Student: How does a small helical binder cover a site that mixes greasy leucines with histidines, exposed backbone and charges of both signs? That is the problem posed by bacterial 5-hydroxyisourate hydrolase.

The target sequence is: MASLTTHILDTANGVPAAGVTIEIVKVSGEKRVTLRTIKTNDDGRTDAPVLAGDQCIPGVYELVFHIGDYFRNRKTDPDPSIFLDTIPVQFIISSEDEHYHVPLLASPWSYSTYRGS

The starting 66-residue minibinder is: MSMTPAELRREVERVIDRAYYEPDPERRRRMAGLAATAWGYLTGIRNDRERAERAYRELAELLRQQ

In silico complex, binder last:
Amino acid sequence: MASLTTHILDTANGVPAAGVTIEIVKVSGEKRVTLRTIKTNDDGRTDAPVLAGDQCIPGVYELVFHIGDYFRNRKTDPDPSIFLDTIPVQFIISSEDEHYHVPLLASPWSYSTYRGS
Amino acid sequence: MSMTPAELRREVERVIDRAYYEPDPERRRRMAGLAATAWGYLTGIRNDRERAERAYRELAELLRQQ
């Protein structure tokens, strides 16, 4: 069975990004269906895979990371200016048997993502 | 001495993936923090390759202590 996991790191502060709201969306043509809304734990991970088992079928998916809310809630930076608000990452799950790991490395002004292990 | 920026980026990505699976919470948080620090230096918050490599070397040392 395929599975989907993520891990969010706060590259501005050098810490895992705890408490980030993530939406996982299934995209089918023009339809977008939000499957789940979850938050990262203190490690910057989710407590369970974002998708697993019969929820993780081949298709087009989008993770929406609410990184702006995360940075606004931190009190370590007096600068109220936040450039990135939500980060949408669309990708394809094409295998019924592979693990998909999609980390997010984010600051208020830039982000990177890739398919991890 | 030093890796190319592309090589360092790839190694930091590998360590980030390993941090995800680290069972000890204290080690996991430290690994994640060092990786985030290294990445921040590599990718534009601070463009300081030597500090990024230093953070990576600390990660490598931490991993050897398993």

Tutor: It has to match shape and polarity together, since burying a polar group without a partner is costly. All structures and outcomes here are computed predictions, with no experimental check. Each variant edits the best binder so far, called the parent.

Student: What happens with Ala36 to Ser and Ile45 to Phe?

Tutor: The variant scores below the parent. Binder Ala36, in helix 2, rests against target Leu9 and Gly14, while Ile45, in a binder loop, meets target Ala12 and Ser107. Added polarity or bulk could disturb these fits, but the variant has no reliable placement to show which.

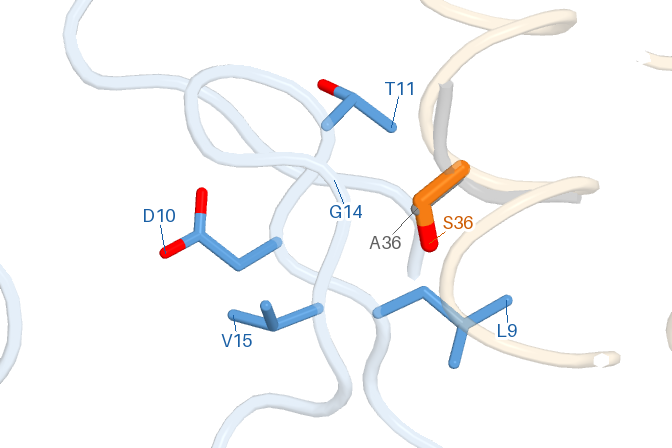
Ala36 to Ser is shown near target Leu9 and Gly14, with the old side chain gray, the new one orange and target residues blue. Each close-up shows one of several predicted models, with close polar atoms joined by dashes; the discussion ignores those that don't recur across predictions.

Student: And Glu13 to Phe with Ala35 to Trp?

Tutor: That pair is expected to reduce affinity greatly. Binder Glu13, in helix 1, lies against target Tyr114 and shares a backbone hydrogen bond with it, while binder Ala35 only grazes target Leu9. Two large rings may be hard to accommodate, though their positions are uncertain and neither can be blamed alone.

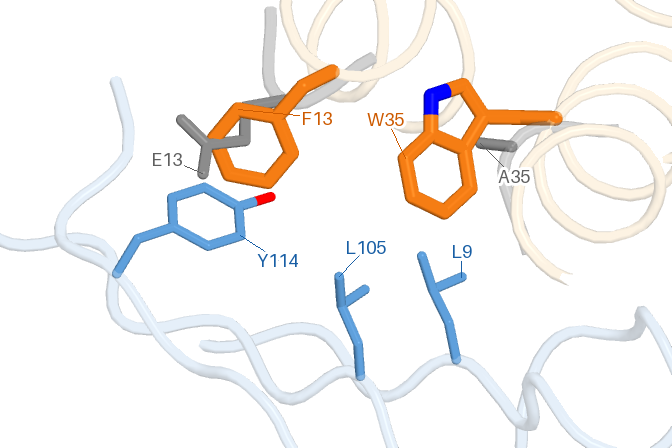
Glu13 to Phe and Ala35 to Trp appear with target Leu9, Leu105 and Tyr114.

Student: What about Tyr20 to Glu and Arg28 to Glu?

Tutor: This scores below the parent. Binder Tyr20, in helix 1, contacts target Thr5, His7, Arg45 and His101, and binder Arg28, in helix 2, forms a salt bridge with target Asp43. No dependable complex emerges, plausibly because a broad ring is lost and an acid now faces an acid.

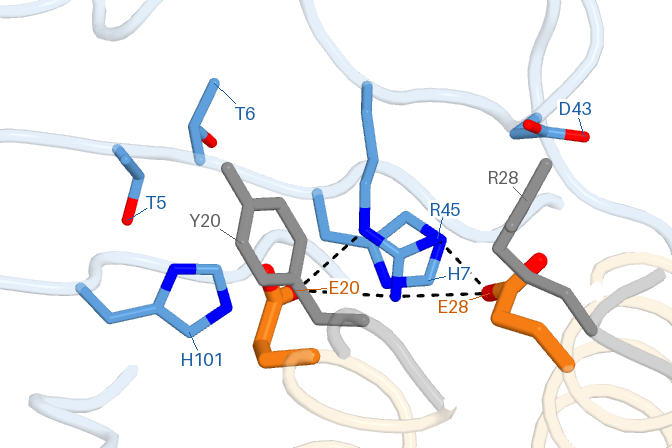
Tyr20 to Glu and Arg28 to Glu appear with target His7, Asp43, Arg45 and His101.

Student: How does Ala36 to Ser do alone?

Tutor: It is expected to reduce affinity, and the binding arrangement becomes uncertain. One added hydroxyl is therefore enough to hurt. The spot beside target Leu9 and Gly14 probably suits a methyl group, which is small and needs no hydrogen-bond partner.

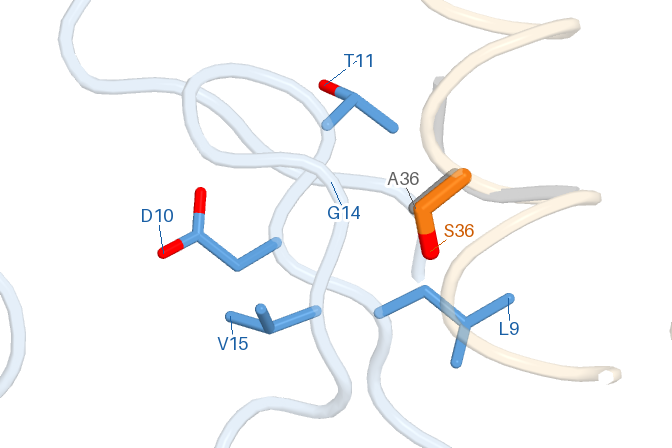
Ala36 to Ser is shown with target Leu9, Thr11 and Gly14.

Student: And Ala36 to Asn?

Tutor: It scores far below the parent, again without a trustworthy placement. An amide is larger than serine's hydroxyl and has more polar atoms to satisfy, which fits the inference that alanine occupies a tight, nonpolar spot.

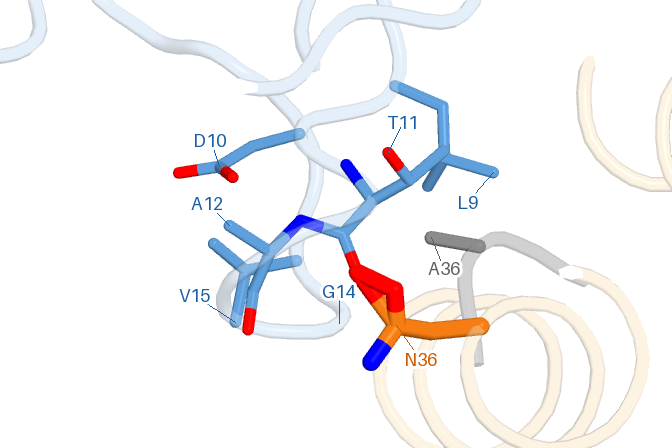
Ala36 to Asn is shown with target Leu9, Asp10 and Gly14.

Student: What does Glu13 to Lys do?

Tutor: It is expected to enhance affinity, and this variant becomes the parent. Lysine still lies against target Tyr114, although the backbone hydrogen bond goes, and binder Asp17 gains another hydrogen bond to target Ser117. Replacing a negative charge with a positive one a helical turn from Asp17 may help settle that aspartate.

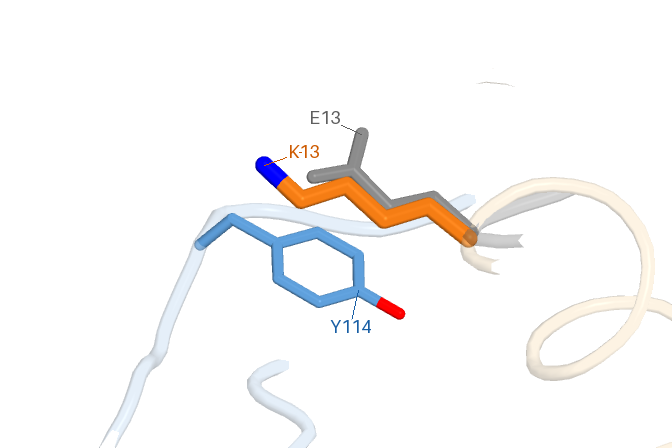
Glu13 to Lys is shown beside target Tyr114.

Student: What about Arg49 to Pro?

Tutor: The variant scores about level with the parent and is not kept. Neither residue at this position in binder helix 3 makes a lasting contact with the target. Proline often disrupts helices, but seems tolerated here.

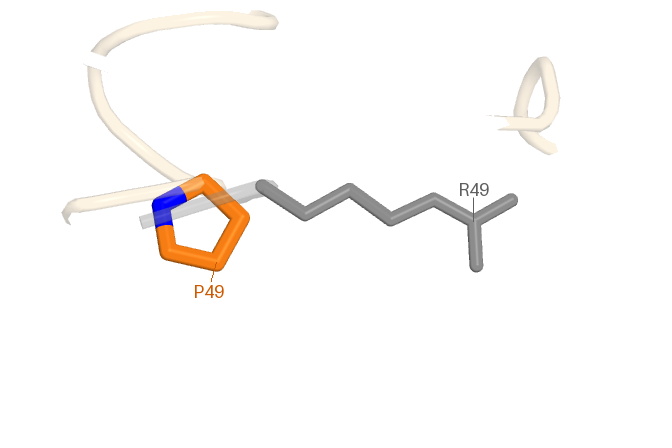
Arg49 to Pro is shown with no target residue close enough to draw.

Student: And Lys13 to Val?

Tutor: Predicted affinity falls. Valine still touches target Tyr114, but binder Asp17 loses its hydrogen bonds to target Ser117, and binder Arg28 fits less closely against target Asp43. A short, branched side chain, less suited to a helix, may support the surrounding contacts poorly.

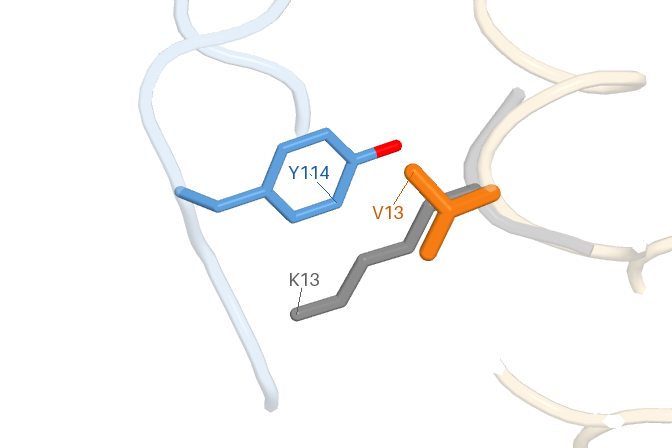
Lys13 to Val is shown beside target Tyr114.

Student: How about Asp17 to Glu with Arg28 to Val?

Tutor: Together they score far below the parent. Binder Asp17 sits against target Gly116 and hydrogen-bonds to Ser117, so a longer acid might overshoot, while valine cannot replace the salt bridge to target Asp43. The new contacts are unresolved, and either edit could be responsible.

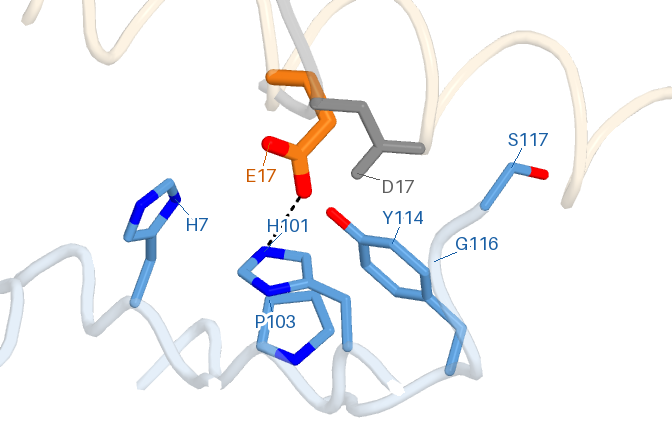
Asp17 to Glu is shown with target Tyr114, Gly116 and Ser117.

Student: What comes of Thr43 to Ser and Ile45 to Val?

Tutor: The variant scores above the parent, and both edits carry forward. Binder position 43, in helix 2, has no persistent target contact either way. Valine keeps isoleucine's contacts with target Ala12, Ser107 and Trp109, while binder Ala32 loses touch with target Pro16. These contacts do not explain the gain.

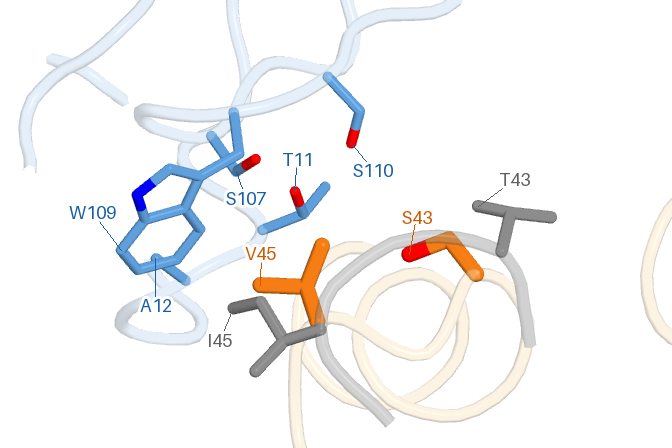
Ile45 to Val and Thr43 to Ser appear with target Ala12, Ser107 and Trp109.

Student: And Val12 to Leu?

Tutor: This is expected to enhance affinity, so it joins the parent. Neither side chain engages the target steadily. Leucine favors helices more than valine does and might stabilize binder helix 1, but that is an inference.

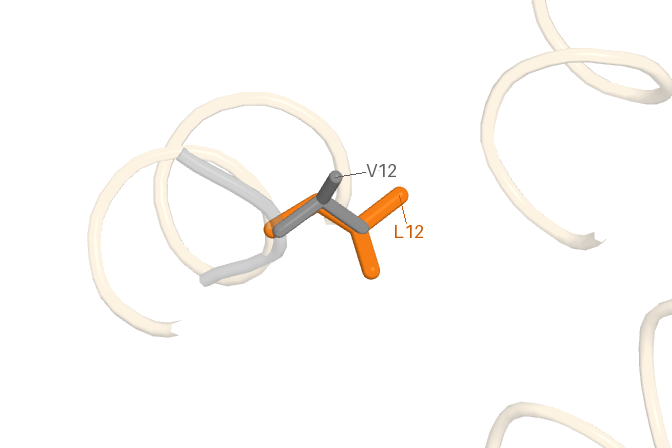
Val12 to Leu is shown with no target residue near enough to draw.

Student: What does Arg28 to Met do?

Tutor: It scores below the parent. Methionine still touches target Asp43 and removes a positive charge from beside target Arg45, but it gives up the salt bridge. The attraction appears to be worth more than the repulsion costs.

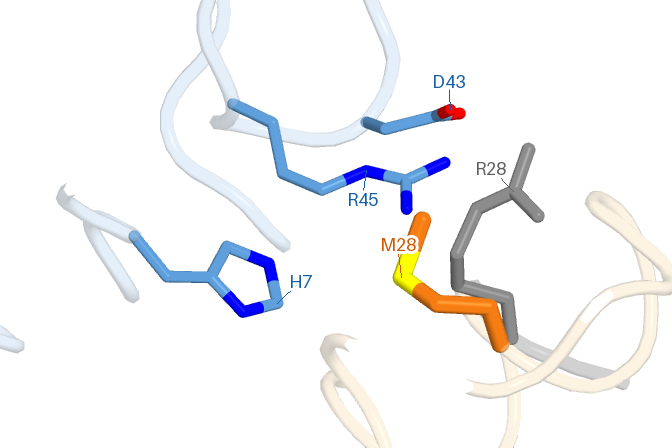
Arg28 to Met is shown with target His7, Asp43 and Arg45.

Student: What about Val15 to Ala with Arg49 to Pro?

Tutor: The pair scores above the parent and is kept. Neither position holds a contact with the target, though binder Ala32 regains target Pro16 and binder Ala36 loses target Leu9. Proline alone changed little in an earlier parent, which hints at a benefit from helix-friendly alanine in helix 1, but the edits may act together.

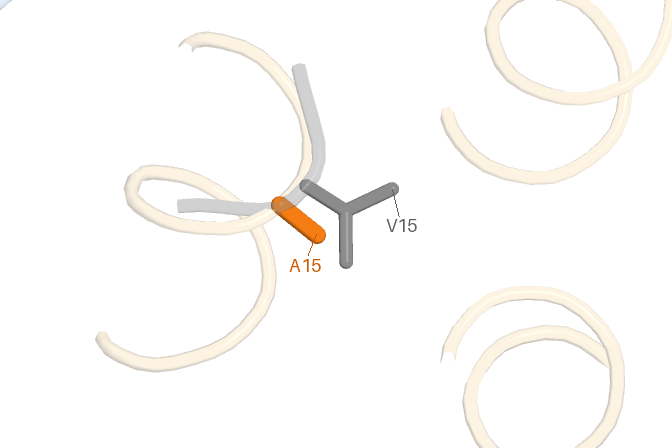
Val15 to Ala is shown with no target residue within drawing range.

Student: And Tyr21 to Ile with Ala36 to Gln?

Tutor: A large reduction in affinity is expected. Isoleucine cannot make the hydrogen bond from binder Tyr21, in helix 1, to target His99, and glutamine puts a long polar group where alanine meets target Gly14. The variant cannot be placed reliably, and the two effects cannot be separated.

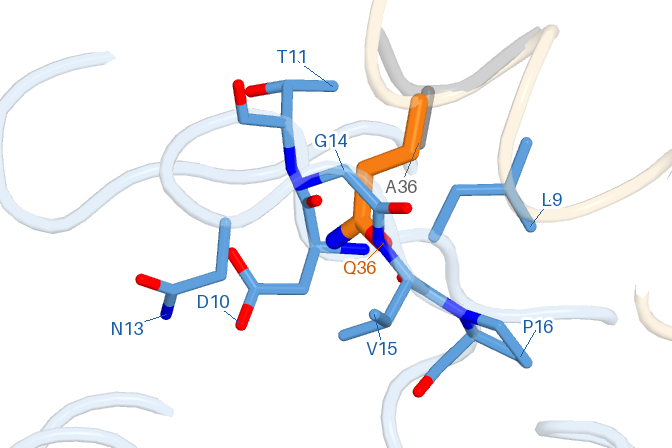
Ala36 to Gln, laid onto the earlier design's pose, appears with target Leu9, Gly14 and Pro16.

Student: How does Ala36 to Arg fare?

Tutor: It scores far below the parent, with no convincing bound arrangement. Alanine lets helix 2 approach target Gly14 closely, and arginine probably cannot fit. Serine and asparagine point the same way.

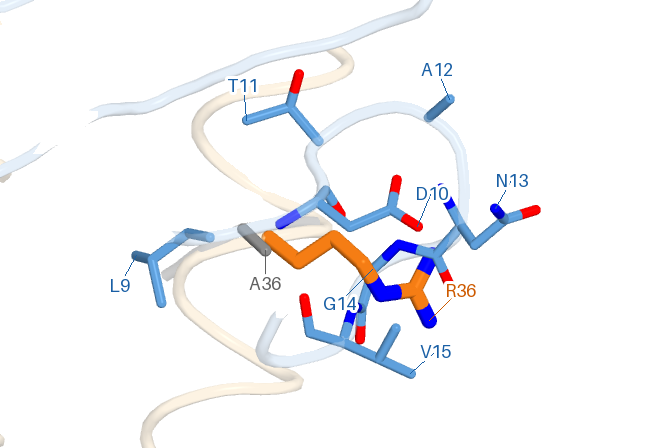
Ala36 to Arg, laid onto the earlier design's pose, appears with target Leu9, Asn13 and Gly14.

Student: What about Lys13 to Phe and Ala32 to Ser?

Tutor: They are expected to reduce affinity. Phenylalanine keeps target Tyr114 and reaches Leu105, while serine, in helix 2, stays against target Pro16. Among other shifts, binder Asp17 gains a hydrogen bond to target Tyr114 but sits less snugly on Ser117, and binder Arg29 eases away from target Asp43. The added contacts may not repay losing lysine's charge or putting a hydroxyl against proline.

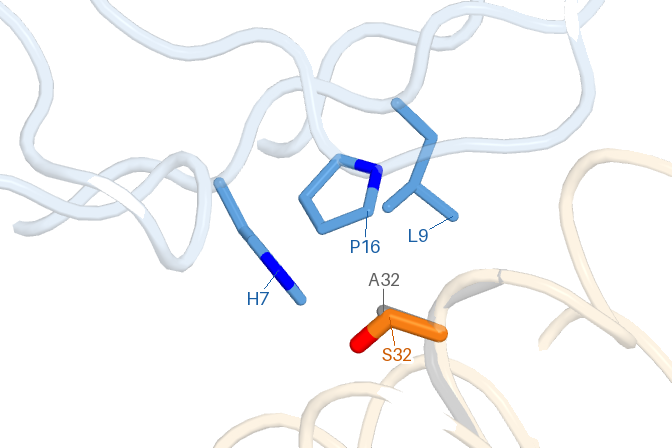
Ala32 to Ser is shown with target His7, Leu9 and Pro16.

Student: And Ile16 to Leu with Thr37 to Tyr?

Tutor: This variant scores above the parent and replaces it. Leucine, in helix 1, covers target Leu9 and Leu105 as isoleucine does, and tyrosine, in helix 2, only brushes target Gly14, like threonine. Elsewhere, binder Ala36 and Val45 pick up target Leu9 and Ala12 respectively, and binder Arg46 gains a hydrogen bond to the backbone of target Thr11. The binder may seat better overall, with neither edit individually credited.

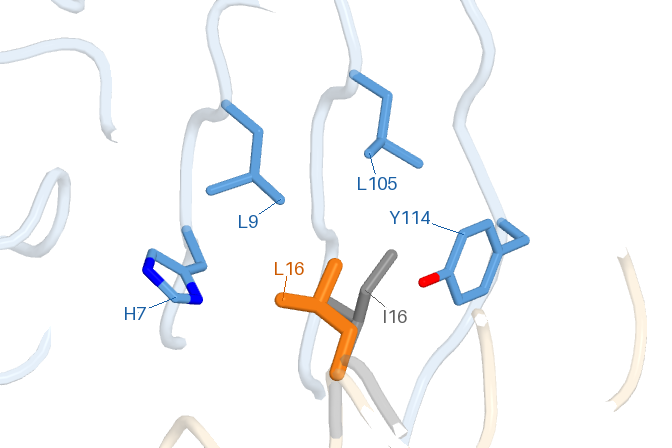
Ile16 to Leu is shown with target Leu9, Leu105 and Tyr114.

Student: What does Arg28 to Glu do alone?

Tutor: It scores below the parent. Glutamate gains a hydrogen bond to target His7, and binder Glu22 gains a backbone hydrogen bond with target Arg45. However, the salt bridge to target Asp43 becomes a meeting of like charges. As with methionine, losing that bridge is the likely cost.

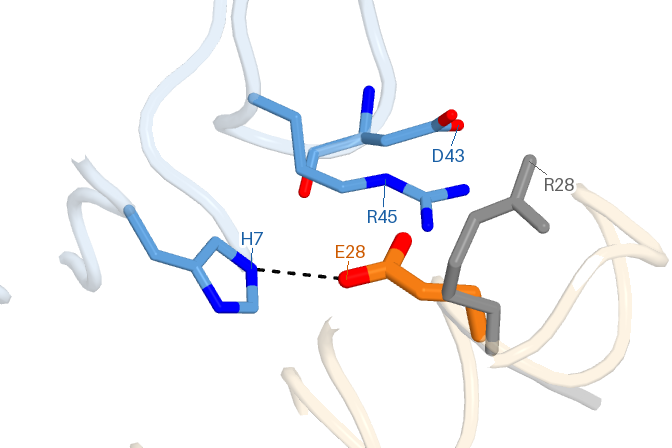
Arg28 to Glu is shown with target His7, Asp43 and Arg45.

Student: Which design is best overall?

Tutor: The current parent, which scores far above the start and has a confidently predicted interface. It carries Val12 to Leu, Glu13 to Lys, Val15 to Ala, Ile16 to Leu, Thr37 to Tyr, Thr43 to Ser, Ile45 to Val and Arg49 to Pro.

Its sequence is: MSMTPAELRRELKRALDRAYYEPDPERRRRMAGLAAYAWGYLSGVRNDPERAERAYRELAELLRQQ

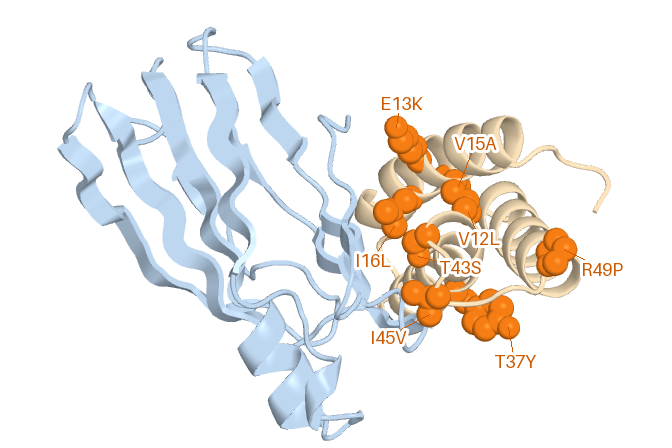
The final complex shows the target in pale blue and the binder in pale orange, with side chains that differ from the start as orange spheres.

Student: So what does this target want from a binder?

Tutor: On binder helix 1, the predictions favor Lys13 against target Tyr114 and Leu16 over target Leu9 and Leu105. They retain the short acid Asp17 at target Ser117, the ring of Tyr20 by target His7 and His101, and Tyr21 hydrogen-bonding to target His99, although the evidence for binder positions 16, 17, 20 and 21 comes from paired edits.

On helix 2, they favor positive Arg28 at target Asp43 and tiny Ala36 against target Leu9 and Gly14. Binder Arg29 also bridges to that aspartate, Ala32 meets target Pro16, and Trp39 covers target Thr11, Leu105 and Ser112. In the binder loop, compact Val45 meets target Ala12, while Arg46 bonds to the nearby target backbone. Away from the interface, helix-friendly residues at binder positions 12 and 15 appear helpful.

The predictions argue against larger or polar side chains at binder position 36, a neutral or acidic one at 28, and valine or glutamate at 13.